# A nanobody against PqqD

The target is coenzyme PQQ synthesis protein D (PqqD) from Bacillota: MLDLTKKFQLKEEIVLRKIDSKCWALNIENGNQYRLNEVSYLILDSFRDASTVEEMIAIVKKEYAVDKERLIADCSLMIQTAVDKNILKEV

The starting nanobody, numbered sequentially along its chain, is: QVQLQESGGGLVQAGGSLRLSCAASGRTSGLDAMAWFRQTPGKEREFVAAISLSGGSTLYADSVKGRLTISRGNAKNTVSLQMNVLKPDDTAVYYCAAAELTDAGFTIYWGQGTQVTVSS

Computed backbone of the complex, before any changes:
Amino acid sequence: MLDLTKKFQLKEEIVLRKIDSKCWALNIENGNQYRLNEVSYLILDSFRDASTVEEMIAIVKKEYAVDKERLIADCSLMIQTAVDKNILKEV
Amino acid sequence: QVQLQESGGGLVQAGGSLRLSCAASGRTSGLDAMAWFRQTPGKEREFVAAISLSGGSTLYADSVKGRLTISRGNAKNTVSLQMNVLKPDDTAVYYCAAAELTDAGFTIYWGQGTQVTVSS
């Protein structure tokens, strides 16, 4: 469905935090912070080590019984958004 | 508030080409990514392609790889979908989407869609 073989990794300056039901990505180099929902948090968390899109999808589907169409939309747009924000890098 | 306007849809014969365009307007300065989805009646909306607006990184669905190309347009916050070697199976409503991530959260905006019909 997606380009399943592309690999991404969370950039080392990004800290993922989950406190009380609230999730953030924090860039410790420039101080930027981004609010995340739980699905987006899991997507980014799955890329702590370099991983393919296929591997990330497997992790997310294991934790959430979400509609496939919605998951694909969230994953594809979240990946490209995170790359644009320098949260993820393609490796 | 972001509004998306698709254009370029229409009727084309199999083997032909078509170029879709999508322009974002409104409060667009924070947009990070844009994408194309498509939907056939009675089926789920499926992902086609996505692009990072600043770096130009792309993702494609396997079913369209090599035939459909997403690119940033000449105008800011505009993307195109070049569609080559079209097949009847490519017939669908094509939707533009855009996304942004801020300290308030992750938001996806959707267009109204443009019809592409590929005749045999």

All structures and effects on binding described here come from computer predictions, not measurements.

## CDR2 and CDR3 on the target surface

What does S54Y do in the nanobody's CDR2? Computed binding falls sharply, so the starting design remains the parent sequence, the best so far and the basis for each new mutant. S54 hydrogen-bonds to the target's helical D84 through both backbone and side chain. The mutant has no reliable placement, perhaps because a large, rigid tyrosine fits poorly here.

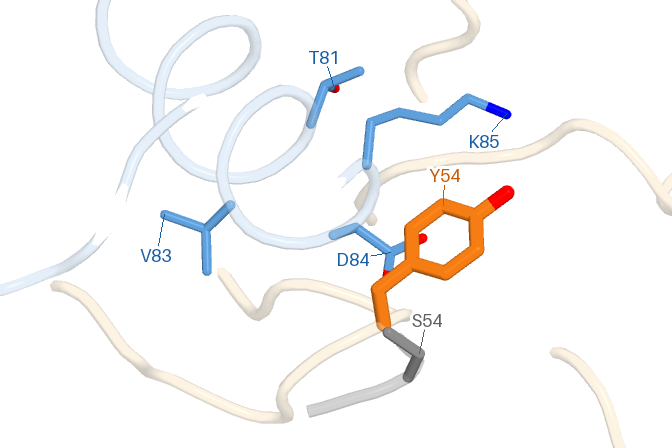
S54Y near target D84 and K85, with the old side chain gray, the new one orange and target residues blue. Here and below, any dashes link polar atoms that lie close in one sampled model; only those that persist from model to model count as bonds in the text.

How does nearby S52E fare? Predicted binding hardly changes, and the mutation is not kept. S52 hydrogen-bonds to target D84, whereas the mutant docks differently, with E52 just grazing target V15. Repulsion between two acidic side chains may disfavor the original arrangement.

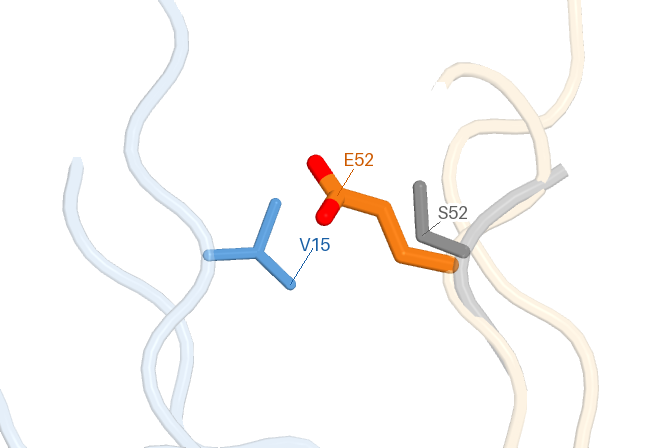
S52E with target V15.

What happens when A50L in CDR2 is paired with T102M in CDR3? The mutant is expected to be a much weaker binder and is dropped. A50 lies lightly against target S76 and Q80, and T102 makes a backbone hydrogen bond with target R35. No convincing complex emerges. Leucine might crowd the helix, but the two effects cannot be separated.

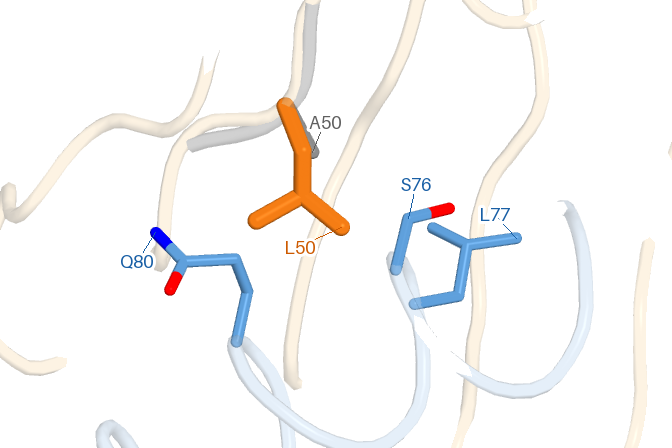
A50L beside target S76, L77 and Q80.

What about S54R together with T102D, D103S and A104S in CDR3? Computed binding goes up, and this mutant becomes the parent sequence. R54 keeps the backbone hydrogen bond to target D84 and adds packing and a salt bridge, though it lies near the positive target K85. The binder's S52 now packs against D84 too. D102 preserves the backbone bond to target R35, while residues 103 and 104 remain peripheral. No one mutation can be credited.

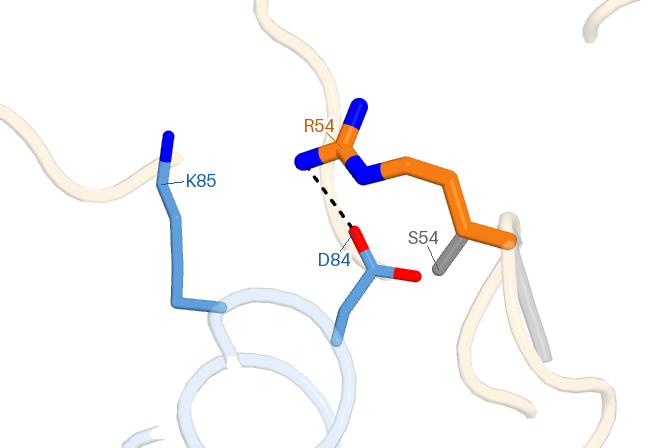
S54R with target D84 and K85.

What is the effect of F106G in CDR3? It is predicted to impair binding severely and is rejected. F106 rests against L77, M78 and T81 on the target helix, and without it the nanobody has no dependable position. Glycine probably leaves this largely hydrophobic patch uncovered, and may also loosen the loop.

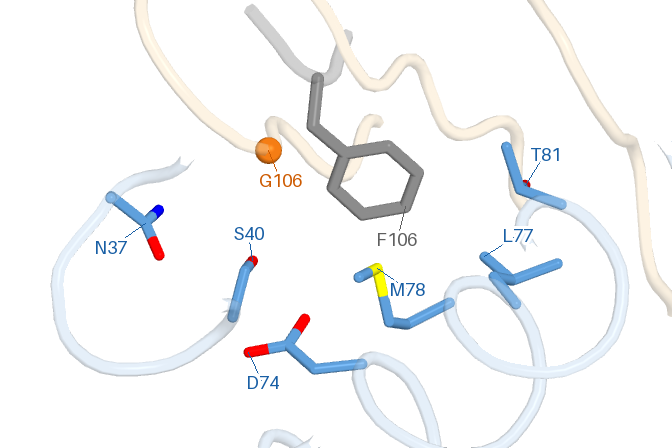
F106G near target L77, M78 and T81.

## The tip of CDR2 and its neighbors

Does G55K make a difference? The mutant is expected to be a stronger binder and takes over as the parent sequence. Glycine only brushes target D84, but lysine packs against target V83 and hydrogen-bonds to target N86. Its long carbon chain and polar tip seem to suit this spot, outweighing the backbone hydrogen bond that the binder's S57 loses to target Q80.

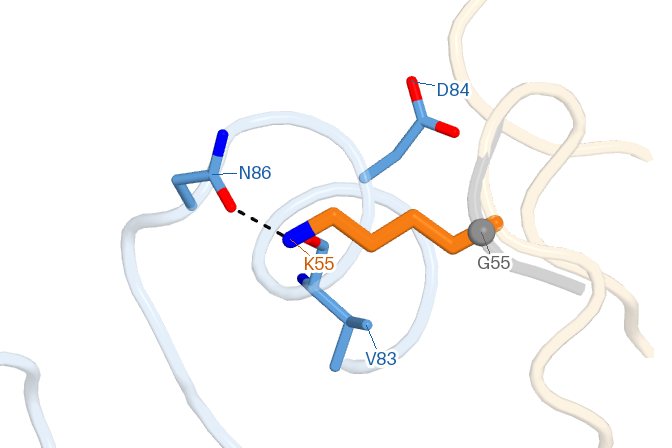
G55K with target V83, D84 and N86.

And R54H? Computed binding stays about level, so arginine remains. Histidine retains the packing and backbone bond to target D84, replaces the salt bridge with a hydrogen bond, and removes the like-charge pairing with target K85. These changes may roughly cancel.

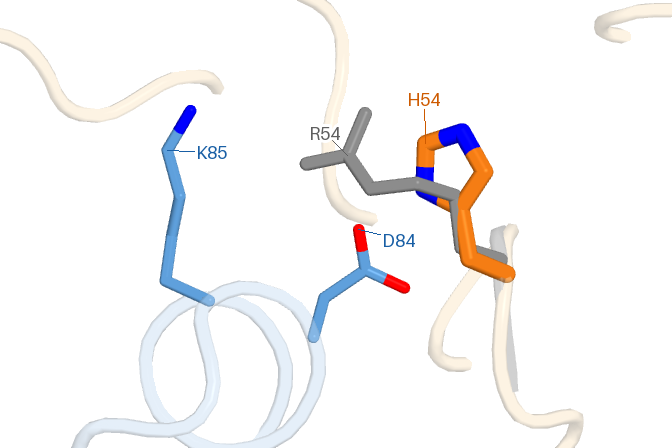
R54H beside target D84 and K85.

How does A33N in CDR1 combine with R54N? The pair is predicted to impair binding and is not retained. N33 still packs against target Q80 and adds hydrogen bonds to target T81 and D84, but N54 has no lasting contact. The binder's S52 also loses its packing on D84, L53 its backbone bond to D84, and S57 its bond to Q80. The new bonds apparently cannot offset a loosened CDR2, whichever mutation causes it.

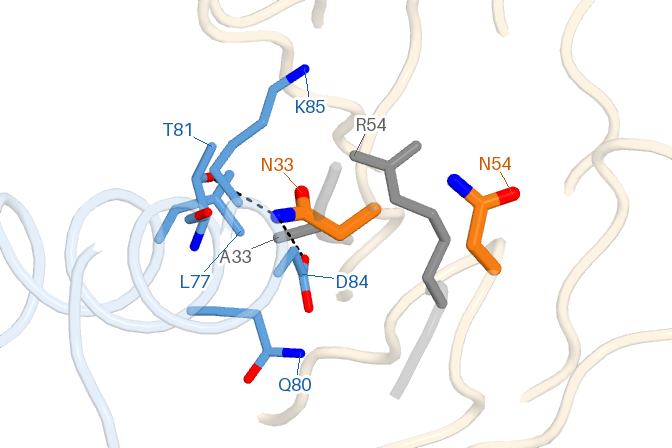
A33N and R54N near target Q80, T81 and D84.

What follows from S52R, R54K and L59F in CDR2, plus G105S in CDR3? Computed binding drops steeply, leaving the parent sequence in place. There, S52 and R54 hold target D84, L59 nestles against target D3, F8, S76, I79 and Q80, and G105 skims target R35. The mutant cannot be placed reliably. Extra bulk at 52 or 59 is a plausible cause, though neither is tested alone.

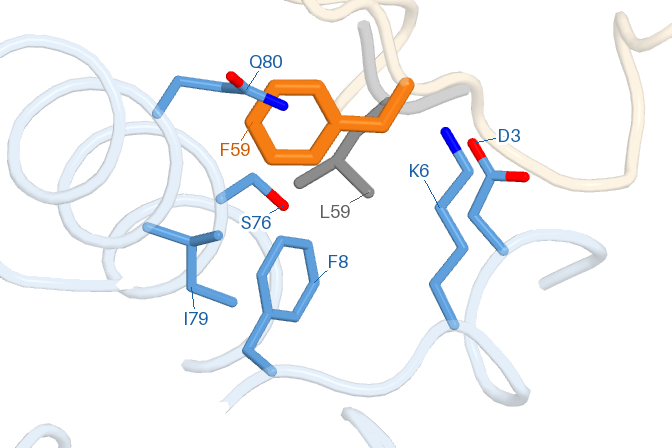
L59F among target F8, S76, I79 and Q80.

Where do A33V, S52Y, L53I and S57R lead? This mutant is expected to bind far more weakly and is discarded. The original residues contact target Q80 and D84, but the mutant docks in another way. Y52 and R57 hydrogen-bond to the backbone of target E12, Y52 packs against target V15, V33 meets target I28, and I53 has no stable partner. The small original residues may fit the helix better.

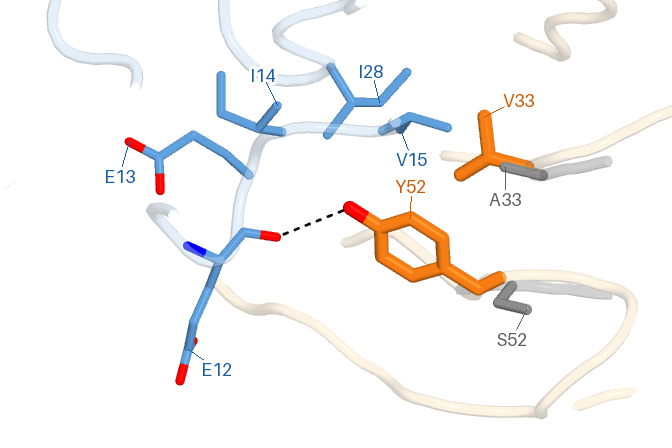
S52Y and A33V with target E12, V15 and I28.

## CDR3 and the helix around L77

What do S103D and I108T do in CDR3? Predicted binding is essentially unchanged, and neither is carried forward from this mutant. Residue 103 keeps a backbone hydrogen bond with target Q33, which either side chain allows. T108 only grazes target L77, where isoleucine packs, suggesting that this contact matters little.

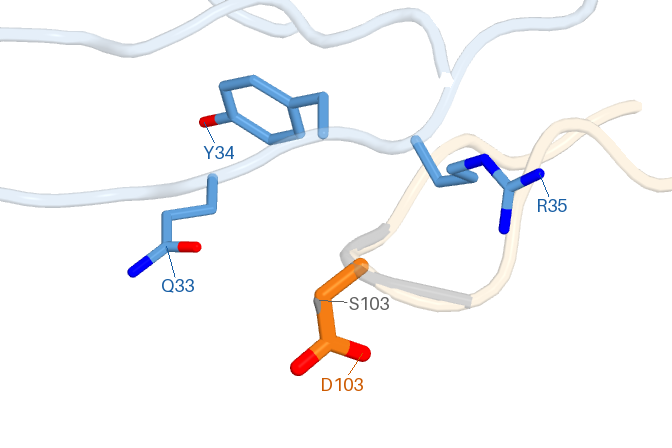
S103D beside target Q33, Y34 and R35.

What if I108T comes with A99Q instead? Together they are predicted to improve binding, giving a new parent sequence. Q99 keeps alanine's packing against target L77, and its amide reaches far enough to hydrogen-bond to target T81. T108 again makes little contact. Nearby packing shifts, with the binder's F106 trading target L77 for L36 and its A33 gaining T81. The added hydrogen bond may help, but A99Q is never tested alone.

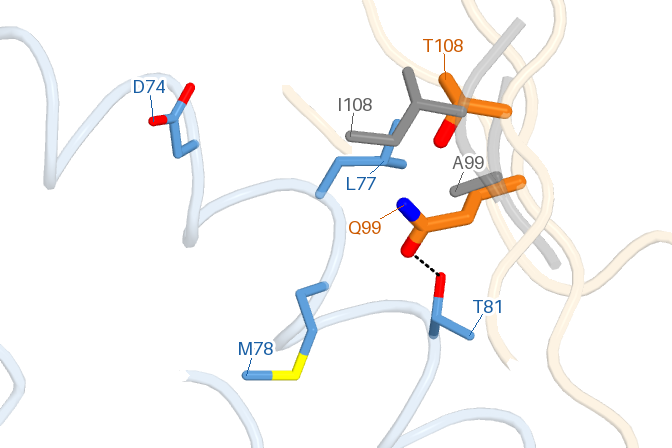
A99Q and I108T near target L77, M78 and T81.

How do D32N and A33L in CDR1 fare with A98V and L101R in CDR3? Computed binding goes down sharply, and all four are set aside. In the parent sequence, D32 forms a salt bridge with target K85, A33 fits against target Q80 and T81, L101 packs against target Y34, and A98 hardly reaches the target. The mutant yields no trustworthy complex. Lost charge pairing, crowding or a positive arginine near K85 could each contribute.

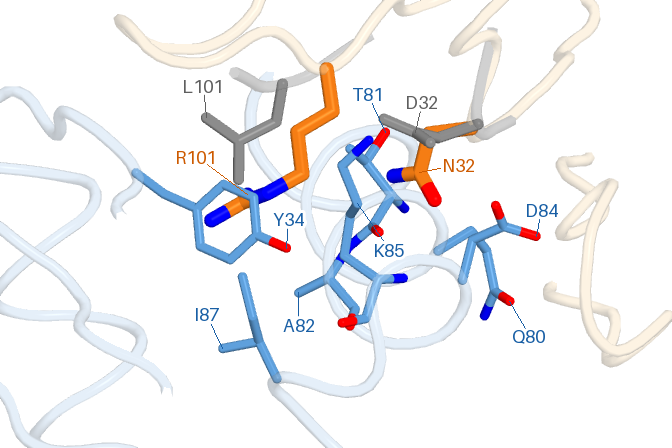
L101R and D32N near target Y34, D84 and K85.

## The loops around D84 and R35

What happens on restoring serine with R54S? Computed binding holds roughly steady, and the parent sequence keeps arginine. Serine gives up the salt bridge and packing but hydrogen-bonds to target D84 through both side chain and backbone. As with histidine, bonding to D84 seems sufficient without a positive charge, so the earlier gain cannot simply be assigned to the salt bridge.

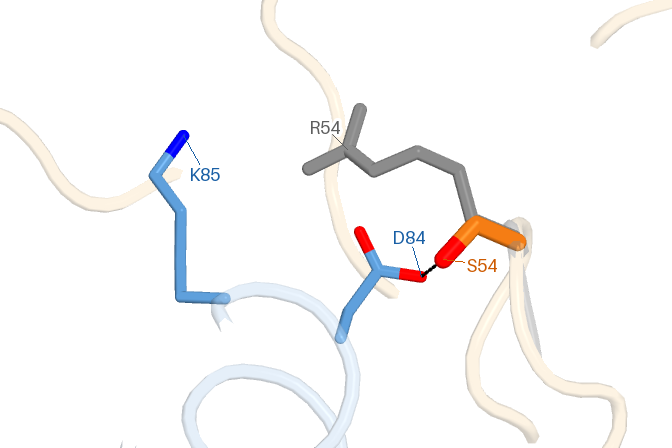
R54S with target D84 and K85.

Do G30T and M34I in CDR1, with I51L and L53R in CDR2, change anything? The mutant is expected to bind about as well as the parent sequence and is not adopted. Residues 30, 34 and 51 have at most marginal contact before and after. Residue 53 still bonds to target D84 through its backbone, which probably explains why so different a side chain is tolerated.

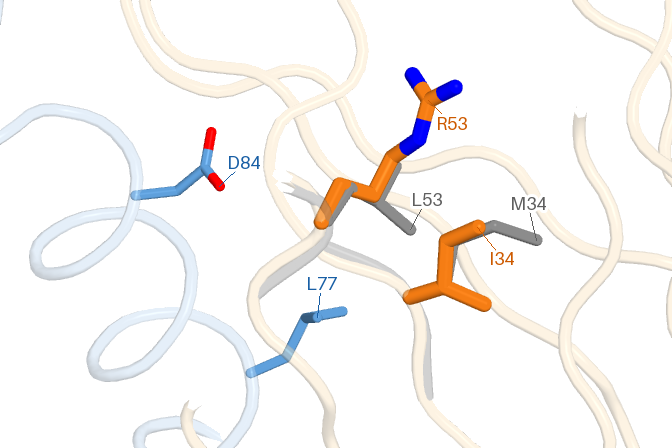
L53R and M34I with target D84 and L77.

What about K55R with Q99L? The pair is predicted to impair binding greatly and is rejected. K55 contacts target V83 and N86, and Q99 contacts target L77 and T81, but the mutant has no credible docking arrangement. Leucine cannot make glutamine's hydrogen bond, and arginine's broad tip may fit differently from lysine's. Either could be responsible.

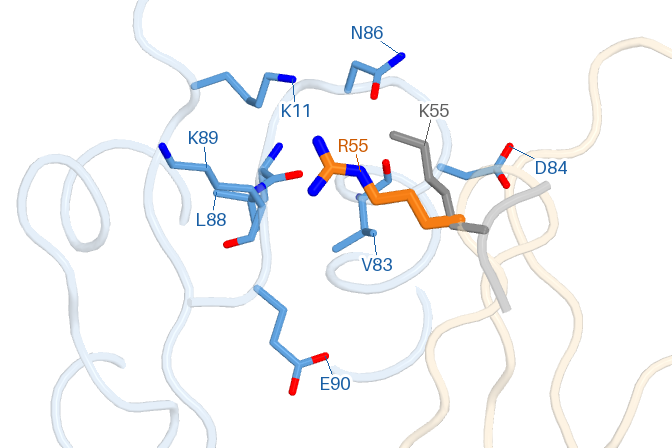
K55R near target V83, D84 and N86.

What comes of D32N with A97Y at the base of CDR3? A much weaker binder is expected, so the parent sequence stands. No reliable complex is found. Asparagine cannot form D32's salt bridge with target K85, while tyrosine may overfill a position where alanine only skirts target L77. Both D32N mutants fare badly, but each carries other mutations.

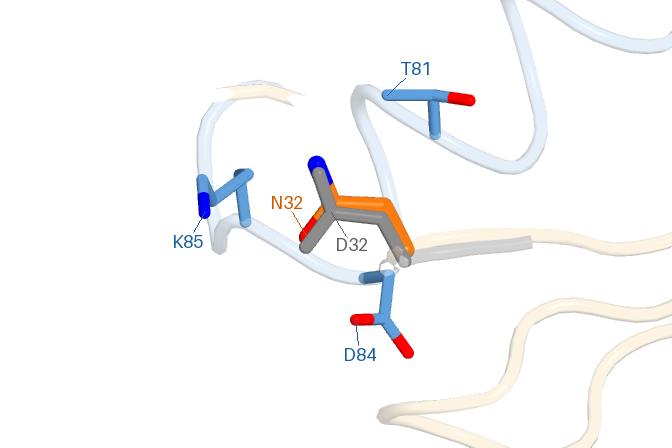
D32N beside target T81, D84 and K85.

And K55R paired with S104L in CDR3? Computed binding falls a long way, and neither mutation is kept. The parent's S104 has only slight contact with target R35, while K55 engages target V83 and N86. The mutant's placement is uncertain, so contacts cannot explain the loss. Two poor results cast suspicion on K55R without isolating it.

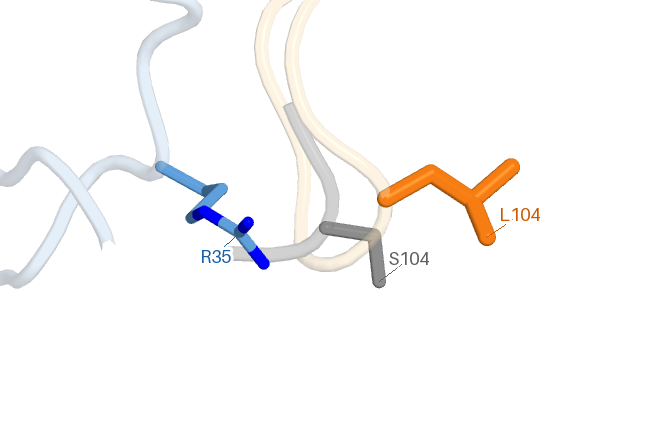
S104L next to target R35.

## The whole interface

The best design carries S54R, G55K, A99Q, T102D, D103S, A104S and I108T. It has a confidently modelled interface and is predicted to bind far better than the start: QVQLQESGGGLVQAGGSLRLSCAASGRTSGLDAMAWFRQTPGKEREFVAAISLRKGSTLYADSVKGRLTISRGNAKNTVSLQMNVLKPDDTAVYYCAAQELDSSGFTTYWGQGTQVTVSS

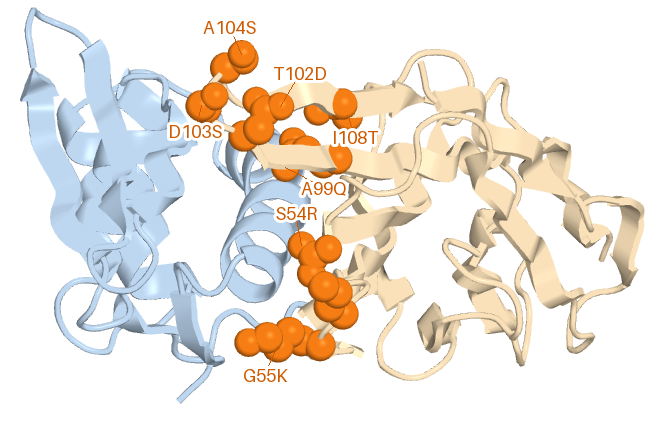
The final complex, with the target pale blue, the binder pale orange and side chains that differ from the start as orange spheres.

The predictions favor a binder that covers the target helix from S76 to K85. Target D84 calls for hydrogen-bond donors, supplied by the binder's small S52, the backbone at 53 and 54, and arginine, histidine or serine at 54. Lysine at 55 reaches target V83 and N86. The large hydrophobic F106 covers target M78 and T81, with Q99 alongside packing on L77 and bonding to T81.

It also seems prudent to keep the acidic D32 opposite target K85, L59 against target F8 and I79, and the backbone bond from 102 to target R35. The models argue most directly against tyrosine at 54 and glycine at 106. Combined mutants give more tentative warnings against bulky residues at 33, 50, 52 and 97, and against arginine at 55.